# Reading the interface between a minibinder and a 2Fe-2S ferredoxin

The surface covered by the binder lay on a 2Fe-2S ferredoxin from Pseudomonadota. It took in a short helix bearing aspartates, a threonine, a leucine and a tyrosine, the loop following that helix, and a neighbouring cysteine-rich loop. The binder, 81 residues long, met this surface mainly with its third and fourth helices.

Target sequence: MPVIHVTNRKGVSSTLEAEVGVPLMEALREHGDVEALCGGNCACATCHVHIDERWIERVGSAGPDEMTLLDYSMEKRPTSRLSCQVQMVEAFDGLQLHIAASEG

Starting binder: SNEKERIAADYIDAIEDAIDNGDDSYLDIFDDALDDFYEVDPDLIQRGKDLIRRLAKKLSPKQLFQPMVIILRYIAHKANN

Folding the sequences together gives this model.
């Protein structure tokens, strides 16, 4: 199972395992790092993360609806993704990310 | 002060009421709410309306509530600053 390096909103780093073939958000939600209120429908920003710069090209770009929802975030950065839209694959073993600040 | 955010909260309450009553006017209320903040960022407001319409094709009104809240709170916050 891919191992993810997460830095939470308090700046505390930890590792967690993510199941291949499910959204990154599911591992983060089980670890308590995100709220995931919309259940992965690309309908909320509670699963907002900042992907490490060295990983952003491998993880890939946000689609248009994800990008539009991210535009309503004061924490949007070039590395922003909604973790519900990031499908876990074996190649993401070692993925590094920060949980975006809570908004609202 | 927080006047714009209170206005947005009133719209959010009205949207929630409409959804709870099965009243299809909730989308019109959302559009009216965004139009009250049009000068903040007209392009972002139009994209928000379009996003909600695209999501409405596959999501129930209850599922649409959270993205409408996110959009309105952001726009109201921008209007206060």
């Amino acid at each position: 199972m891919p191992v993810i390096h997460v830095t939470n909103r308090k700046g505390v780093s930890s590792t967690l395992e993510a199941e291949v073939g499910v959204p990154l958000m599911e591992a983060l939600r089980e670890h308590g790092d995100v709220e995931a209120l919309c259940g992965g429908n690309c309908a909320c920003a509670t699963c907002h993360v900042h992907i490490d710069e060295r990983w952003i090209e491998r993880v890939g770009s946000a689609g248009p609806d994800e990008m539009t929802l991210l535009d309503y975030s004061m924490e949007k950065r070039p590395t922003s993704r909604l973790s519900c839209q990031v499908q876990m694959v074996e190649a993401f073993d070692g993925l590094q990310l920060h949980i975006a600040a809570s908004e609202g | 002060s927080n006047e714009k955010e209170r206005i947005a909260a009133d719209y959010i309450d009205a949207i929630e009421d409409a959804i709870d009553n099965g009243d299809d006017s909730y989308l019109d209320i959302f559009d009216d709410a965004l139009d009250d903040f049009y000068e903040v960022d007209p392009d972002l407001i139009q994209r928000g309306k379009d996003l909600i319409r695209r999501l409405a094709k596959k999501l129930s009104p209850k599922q649409l509530f959270q993205p409408m809240v996110i959009i309105l709170r952001y726009i109201a916050h921008k209007a206060n600053n």

All structures and binding outcomes described here were estimated by computation, and none was measured. Each round made one swap in the reference, meaning the best design so far, and was compared with it. The starting binder was the first reference.

## 1. Leu51 to Arg

For binding to the target, Leu51 to Arg was predicted to be highly detrimental. Leu51, on the binder's third helix, had rested against Asp65, Thr68 and Leu69 of the target. With arginine there, the complex could not be modelled reliably. Despite the nearby aspartate, a long, charged side chain probably fitted this partly nonpolar patch poorly.

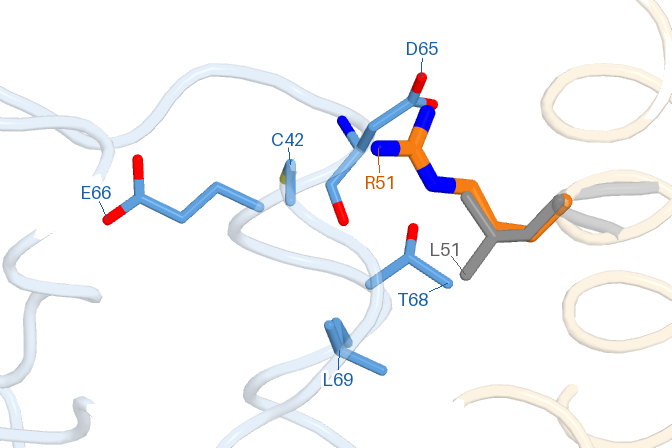
Leu51 to Arg, overlaid on the earlier pose near target Asp65, Thr68 and Leu69, with the old side chain gray, the new one orange and target residues blue. The close-ups each come from a single predicted structure, whose polar contacts are dashed; the discussion ignores those that don't recur across predictions.

## 2. Leu51 to His

Leu51 to His weakened predicted binding. Again no dependable pose emerged to replace the leucine's fit against target Asp65, Thr68 and Leu69. Histidine is shorter than arginine, but its flat, polar ring may likewise have been a poor substitute for a branched aliphatic group.

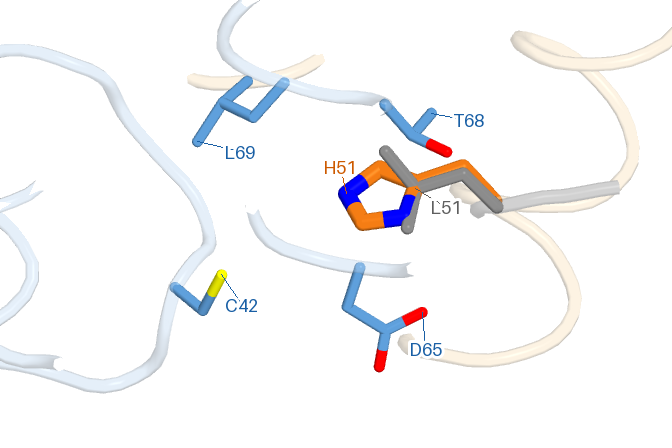
Leu51 to His beside target Cys42, Asp65, Thr68 and Leu69.

## 3. Arg47 to Trp

The binder was altered by Arg47 to Trp, and its modelled grip was thereby greatly loosened. Arg47, a helical turn from Leu51, had formed a salt bridge with target Asp71. Tryptophan has no charge with which to keep that pairing, a plausible cause of the decline, although the variant's placement was too uncertain to interpret.

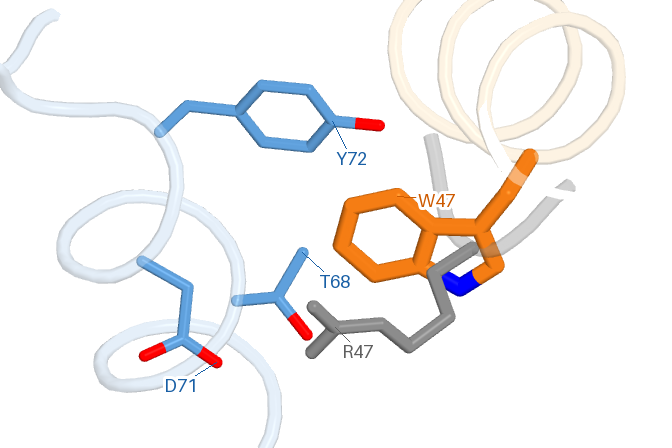
Arg47 to Trp beside target Thr68, Asp71 and Tyr72.

## 4. Tyr74 to Phe

According to the structural model, Tyr74 to Phe left binding essentially unaffected. On the binder's fourth helix, either ring lay against the target's Tyr72, Ser73 and Met74. The hydroxyl therefore seemed to contribute little, and the reference kept its tyrosine.

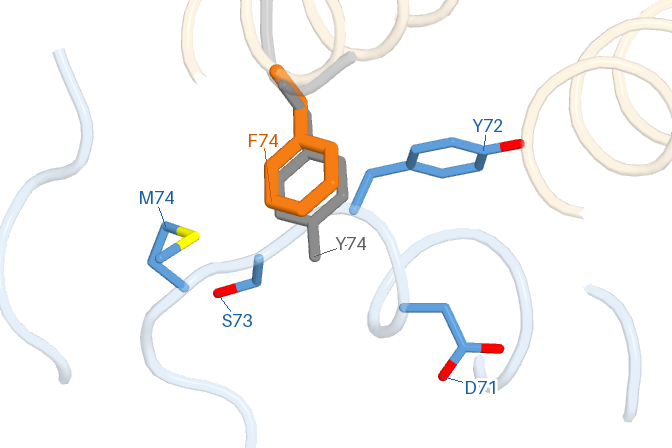
Tyr74 to Phe beside target Tyr72, Ser73 and Met74.

## 5. Gln66 to Arg

Incorporating Gln66 to Arg was not expected to alter affinity appreciably. The glutamine, on the fourth helix, had only grazed target Leu37, Ala43 and Cys44. Arginine settled against Leu37 and Cys44 and hydrogen-bonded to the backbone of Gly104, the target's last residue. The cost of ordering a flexible side chain and a chain end may have offset these gains, and the swap was not retained.

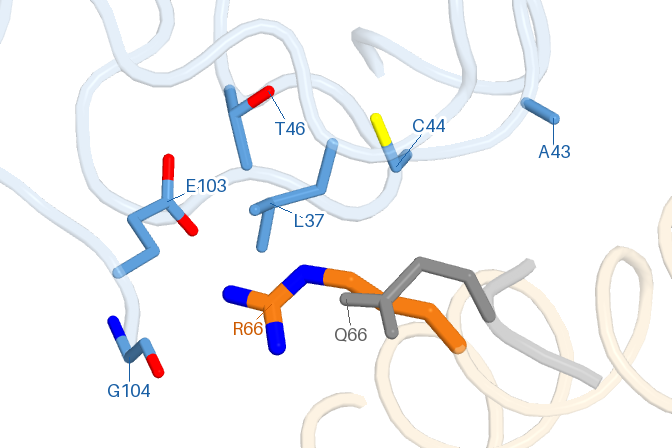
Gln66 to Arg beside target Leu37, Cys44 and Gly104.

## 6. Ile70 to Gln

For binding to the target, Ile70 to Gln was predicted to be highly beneficial. The isoleucine, on the fourth helix, had leaned on target Cys44 and Ala45. Glutamine instead hydrogen-bonded to the backbone of Ala45 and Leu69, apparently satisfying polar groups that a hydrocarbon could only cover. The gain came even though binder Gly48 lost its backbone hydrogen bond to target Tyr72. This design became the reference.

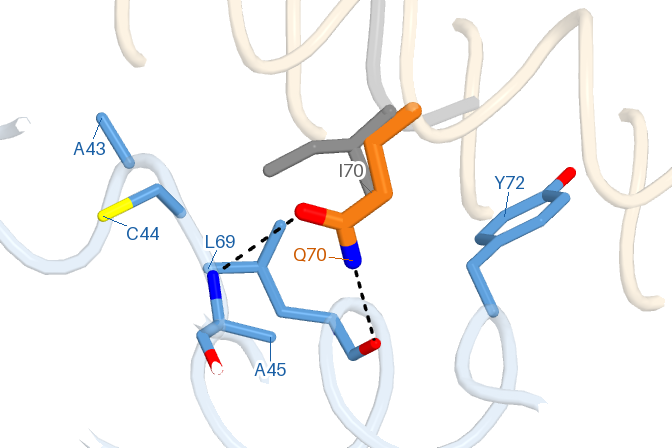
Ile70 to Gln beside target Cys44, Ala45 and Leu69.

## 7. Arg73 to Lys

Arg73 to Lys had no clear effect on predicted binding. Although this position belonged to the fourth helix, neither side chain made lasting contact with the target. The swap also conserved the charge, so the interface had little to respond to. Arg73 stayed.

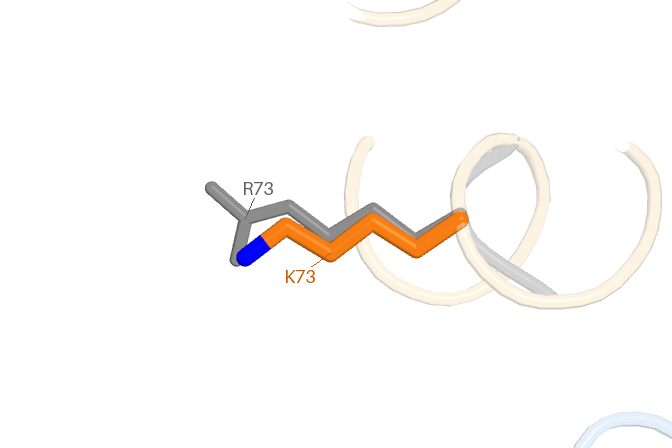
Arg73 to Lys, with no target residue near enough to be drawn.

## 8. Leu59 to Phe

The binder was altered by Leu59 to Phe, and its computed grip remained much as it was. From the loop between the third and fourth helices, both residues touched target Asn41. The larger ring found no additional partner, which suggested that extra nonpolar bulk had little to offer here. The reference was unchanged.

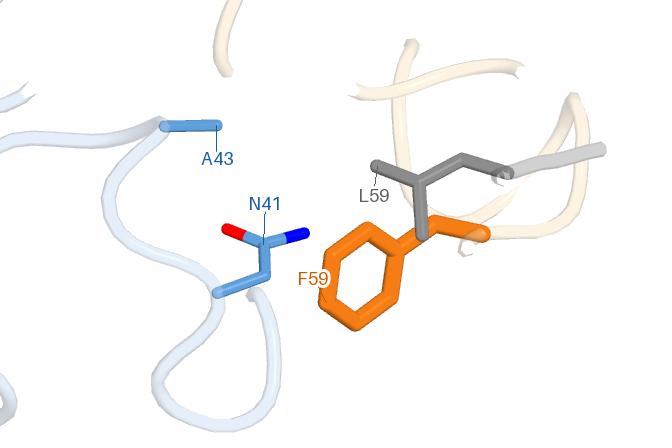
Leu59 to Phe beside target Asn41 and Ala43.

## 9. Gly48 to Ser

According to the structural model, Gly48 to Ser sharply decreased binding. The glycine, on the third helix, had made only glancing contact with target Thr68 and Tyr72, yet the serine variant could not be placed with confidence. Glycine's value may have been the room it left: where helices approach closely, even a small side chain can hold them apart.

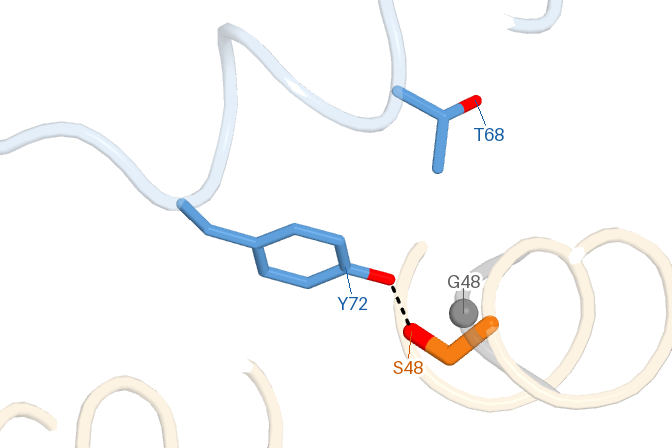
Gly48 to Ser beside target Thr68 and Tyr72.

## 10. Gln66 to Val

Incorporating Gln66 to Val was expected to reduce affinity. Both residues merely brushed target Ala43 and Cys44, and binder Gly48 even regained its backbone hydrogen bond to target Tyr72, so the contacts did not explain the decline. One possibility was that a β-branched residue suited the helix less well than glutamine or arginine.

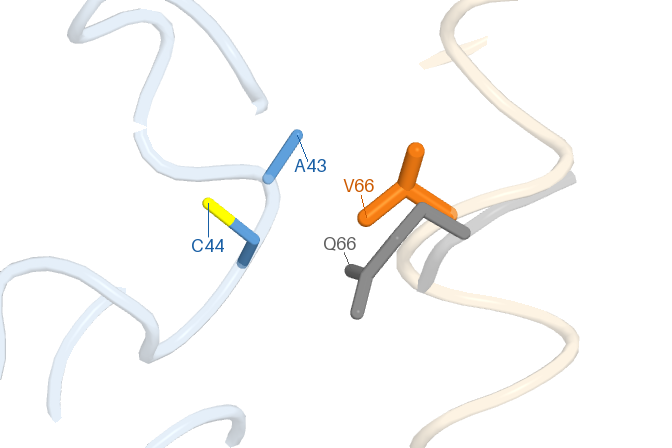
Gln66 to Val beside target Ala43 and Cys44.

## 11. Pro67 to Trp

For binding to the target, Pro67 to Trp was predicted to be detrimental. The proline, on the fourth helix, had sat against target Ala43. Tryptophan spread over Cys42, Ala43, Cys44, Ala45 and Leu69 and hydrogen-bonded to the backbone of Cys42 and Ala43, while binder Leu59 also reached Ala43.

Elsewhere, however, binder Arg47 lost its packing against Thr68, Leu55 left Ala43, and Gln70 lost its hydrogen bond to Ala45. The bulky ring seemed to have made its own contacts at the expense of its neighbours.

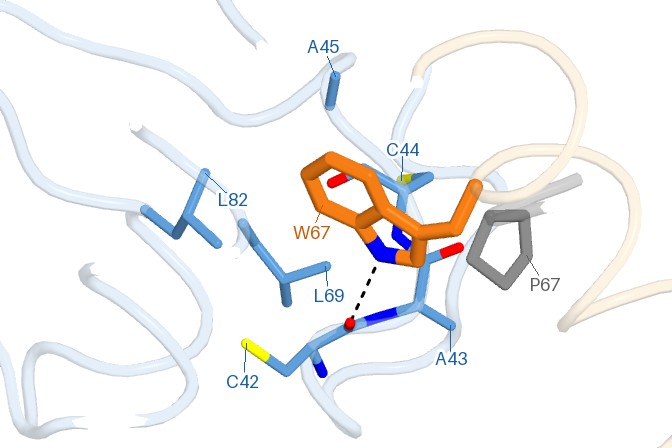
Pro67 to Trp beside target Cys42, Ala43, Cys44, Ala45 and Leu69.

## 12. Leu55 to Lys

Leu55 to Lys improved predicted binding. The leucine, on the third helix, had rested on target Ala43. Lysine preserved that contact and added a salt bridge to Asp65 and a hydrogen bond to the backbone of Asn41. Its hydrocarbon stem probably did the leucine's work while its charged tip served the polar surroundings.

Binder Gln66, Pro67 and Gln70 also gained contact with target Leu37, Cys44 and Glu103, respectively, although Gln70 lost its hydrogen bond to Ala45. This design, carrying Gln70 and Lys55, became the reference.

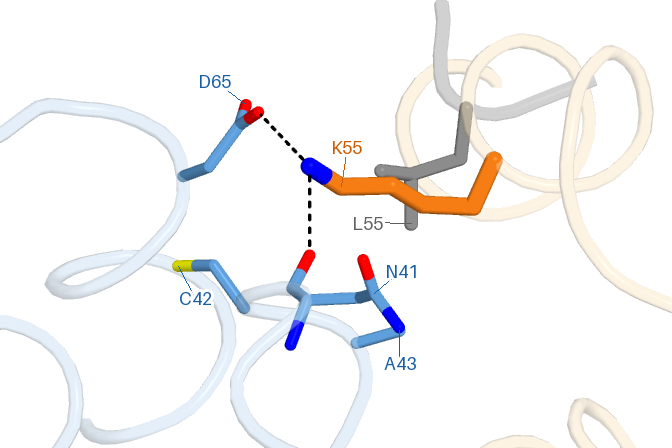
Leu55 to Lys beside target Asn41, Ala43 and Asp65.

## 13. Arg47 to His

The binder was altered by Arg47 to His, and its predicted grip was thereby greatly loosened. In the reference, Arg47 lay along target Thr68, hydrogen-bonded to it and paired with Asp71. Histidine, shorter and mostly uncharged, kept only a faint touch on Thr68. Together with the tryptophan result, this suggested a need for both reach and positive charge.

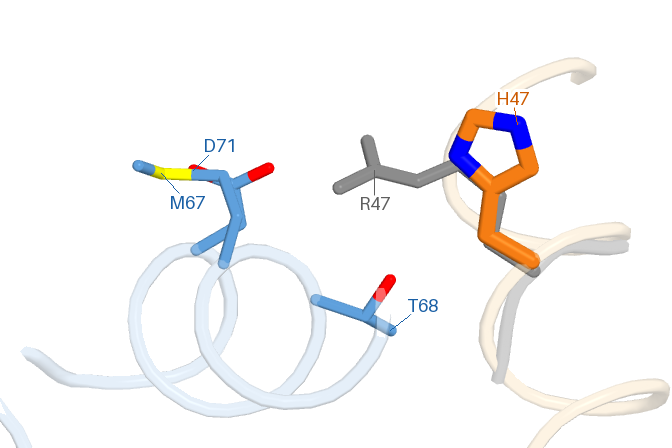
Arg47 to His beside target Met67, Thr68 and Asp71.

## 14. Ile71 to Val

According to the structural model, Ile71 to Val left binding about the same. Both side chains, projecting from the fourth helix, met target Tyr72. The additional carbon of isoleucine thus appeared dispensable, but removing it brought no advantage, and Ile71 remained.

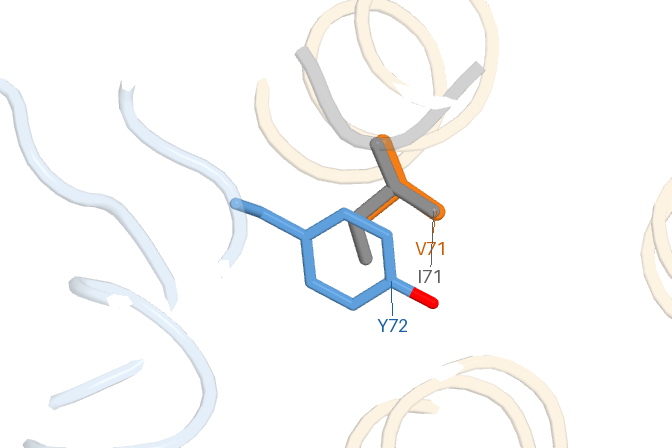
Ile71 to Val beside target Tyr72.

## 15. Leu51 to Phe

Incorporating Leu51 to Phe was expected to reduce affinity. The ring still touched target Asp65, Thr68 and Leu69, and hydrogen bonds returned between binder Gly48 and target Tyr72 and between Gln70 and Ala45. However, binder Arg47 lost its hydrogen bond and packing with Thr68, and Lys55 no longer lay against Ala43. Since arginine and histidine had also fared worse, the site seemed to select for leucine's size and shape as well as its nonpolar character.

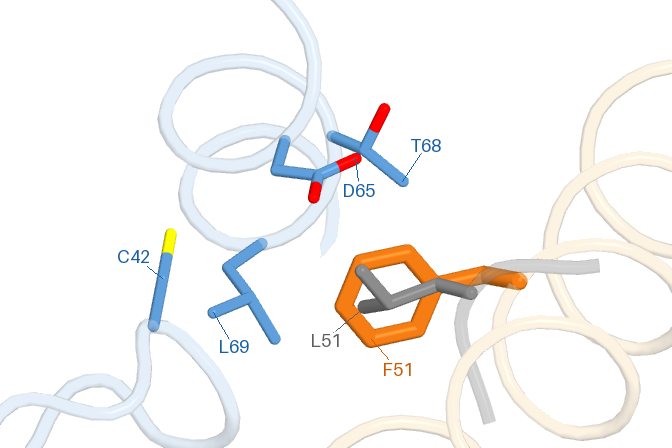
Leu51 to Phe beside target Asp65, Thr68 and Leu69.

## 16. Tyr74 to Gln

For binding to the target, Tyr74 to Gln was predicted to be beneficial. Glutamine gave up the ring's contacts with target Ser73 and Met74, stayed against Tyr72 and hydrogen-bonded to Glu103. Binder Lys78 now lay against Tyr72 and bonded to the backbone of Asp71, and binder Leu44 also reached Asp71.

In exchange, binder Gln66 and Pro67 lost contact with Leu37 and Cys44, and Gln70 lost a hydrogen bond to the backbone of Tyr72. Given that phenylalanine had changed little, the gain plausibly came from a slimmer, polar side chain that found a partner and left room for Lys78. This design became the reference.

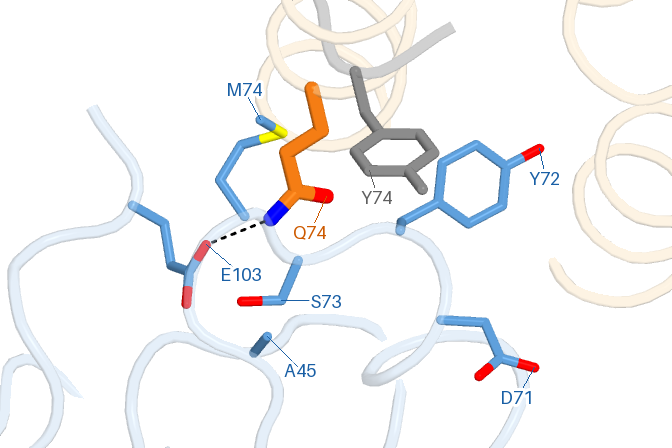
Tyr74 to Gln beside target Tyr72, Ser73, Met74 and Glu103.

## 17. Arg54 to Ile

Arg54 to Ile had little effect on predicted binding. The arginine, on the third helix, had formed a salt bridge with target Asp65, whereas isoleucine made no persistent contact. Binder Lys55 also paired with Asp65 and may have made that bridge redundant. The reference kept Arg54.

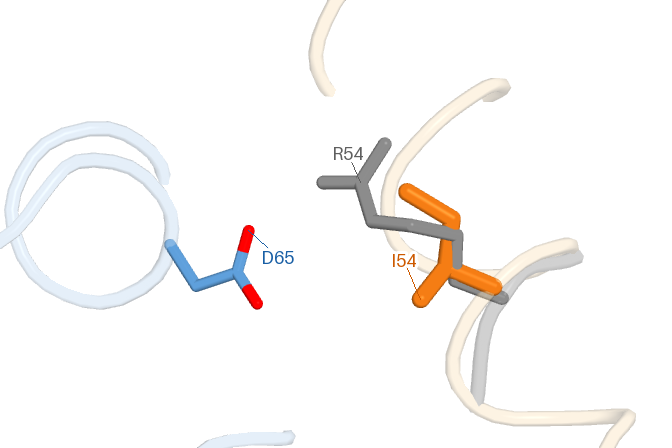
Arg54 to Ile beside target Asp65.

## 18. Lys78 to Asn

The binder was altered by Lys78 to Asn, and its modelled grip was thereby loosened. Near the end of the fourth helix, lysine had stretched across target Tyr72 and Met74 and hydrogen-bonded to the backbone of Asp71. Asparagine kept the Met74 contact but bonded to the backbone of Tyr72 instead, without packing against that residue. New contacts of binder Gln66 with Leu37 and Gln70 with Thr46 apparently did not make up for the lost reach and charge.

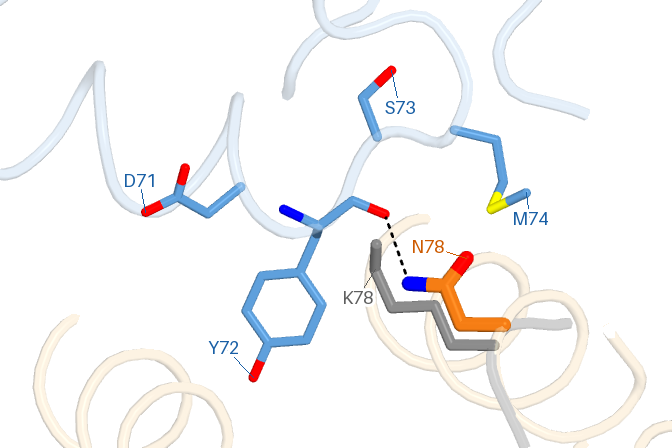
Lys78 to Asn beside target Asp71, Tyr72 and Met74.

## What the target favoured

The best design came from round 16 and combined Ile70 to Gln, Leu55 to Lys and Tyr74 to Gln. It was predicted to bind far better than the starting binder, with a confidently modelled interface.

Final binder: SNEKERIAADYIDAIEDAIDNGDDSYLDIFDDALDDFYEVDPDLIQRGKDLIRRKAKKLSPKQLFQPMVQILRQIAHKANN

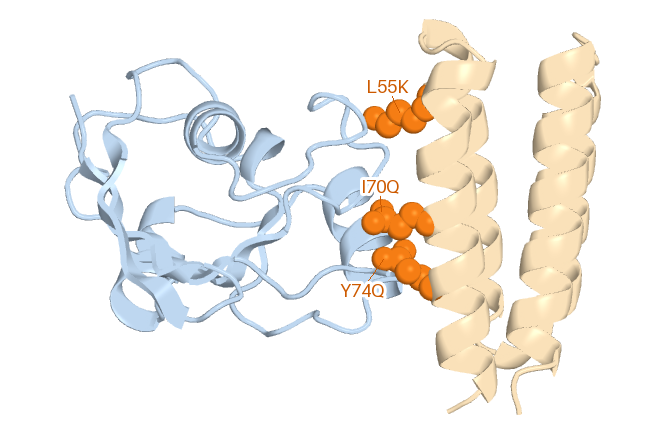
The whole final complex, with the target pale blue, the binder pale orange and the side chains that differ from the start shown as orange spheres.

Against the target's helix, the predictions favoured a close fit: binder Leu51 on Asp65, Thr68 and Leu69, glycine at position 48, and the long, positive Arg47 reaching Thr68 and Asp71. Target Tyr72 was surrounded by binder Leu44, Ile71, Gln74, Ile75 and Lys78, while His77 met Met74. Valine served about as well as isoleucine at position 71, but lysine outperformed the shorter asparagine at 78.

Toward the target's loops, the predictions favoured flexible polar side chains over the original hydrophobic ones. Binder Lys55 linked Asp65 to the backbone of Asn41 and Cys42, Gln70 bonded to the backbone of Ala45, and Gln74 reached Glu103. Binder positions 54, 59 and 73 tolerated the swaps tried without gaining from them.

The predictions argued against aromatic or charged replacements for Leu51, rings in place of Arg47, even a serine at 48, valine at 66 and tryptophan at 67. Added contacts alone were a poor guide, and the favoured side chains were those that matched a nearby polar group while largely preserving the fit of their neighbours.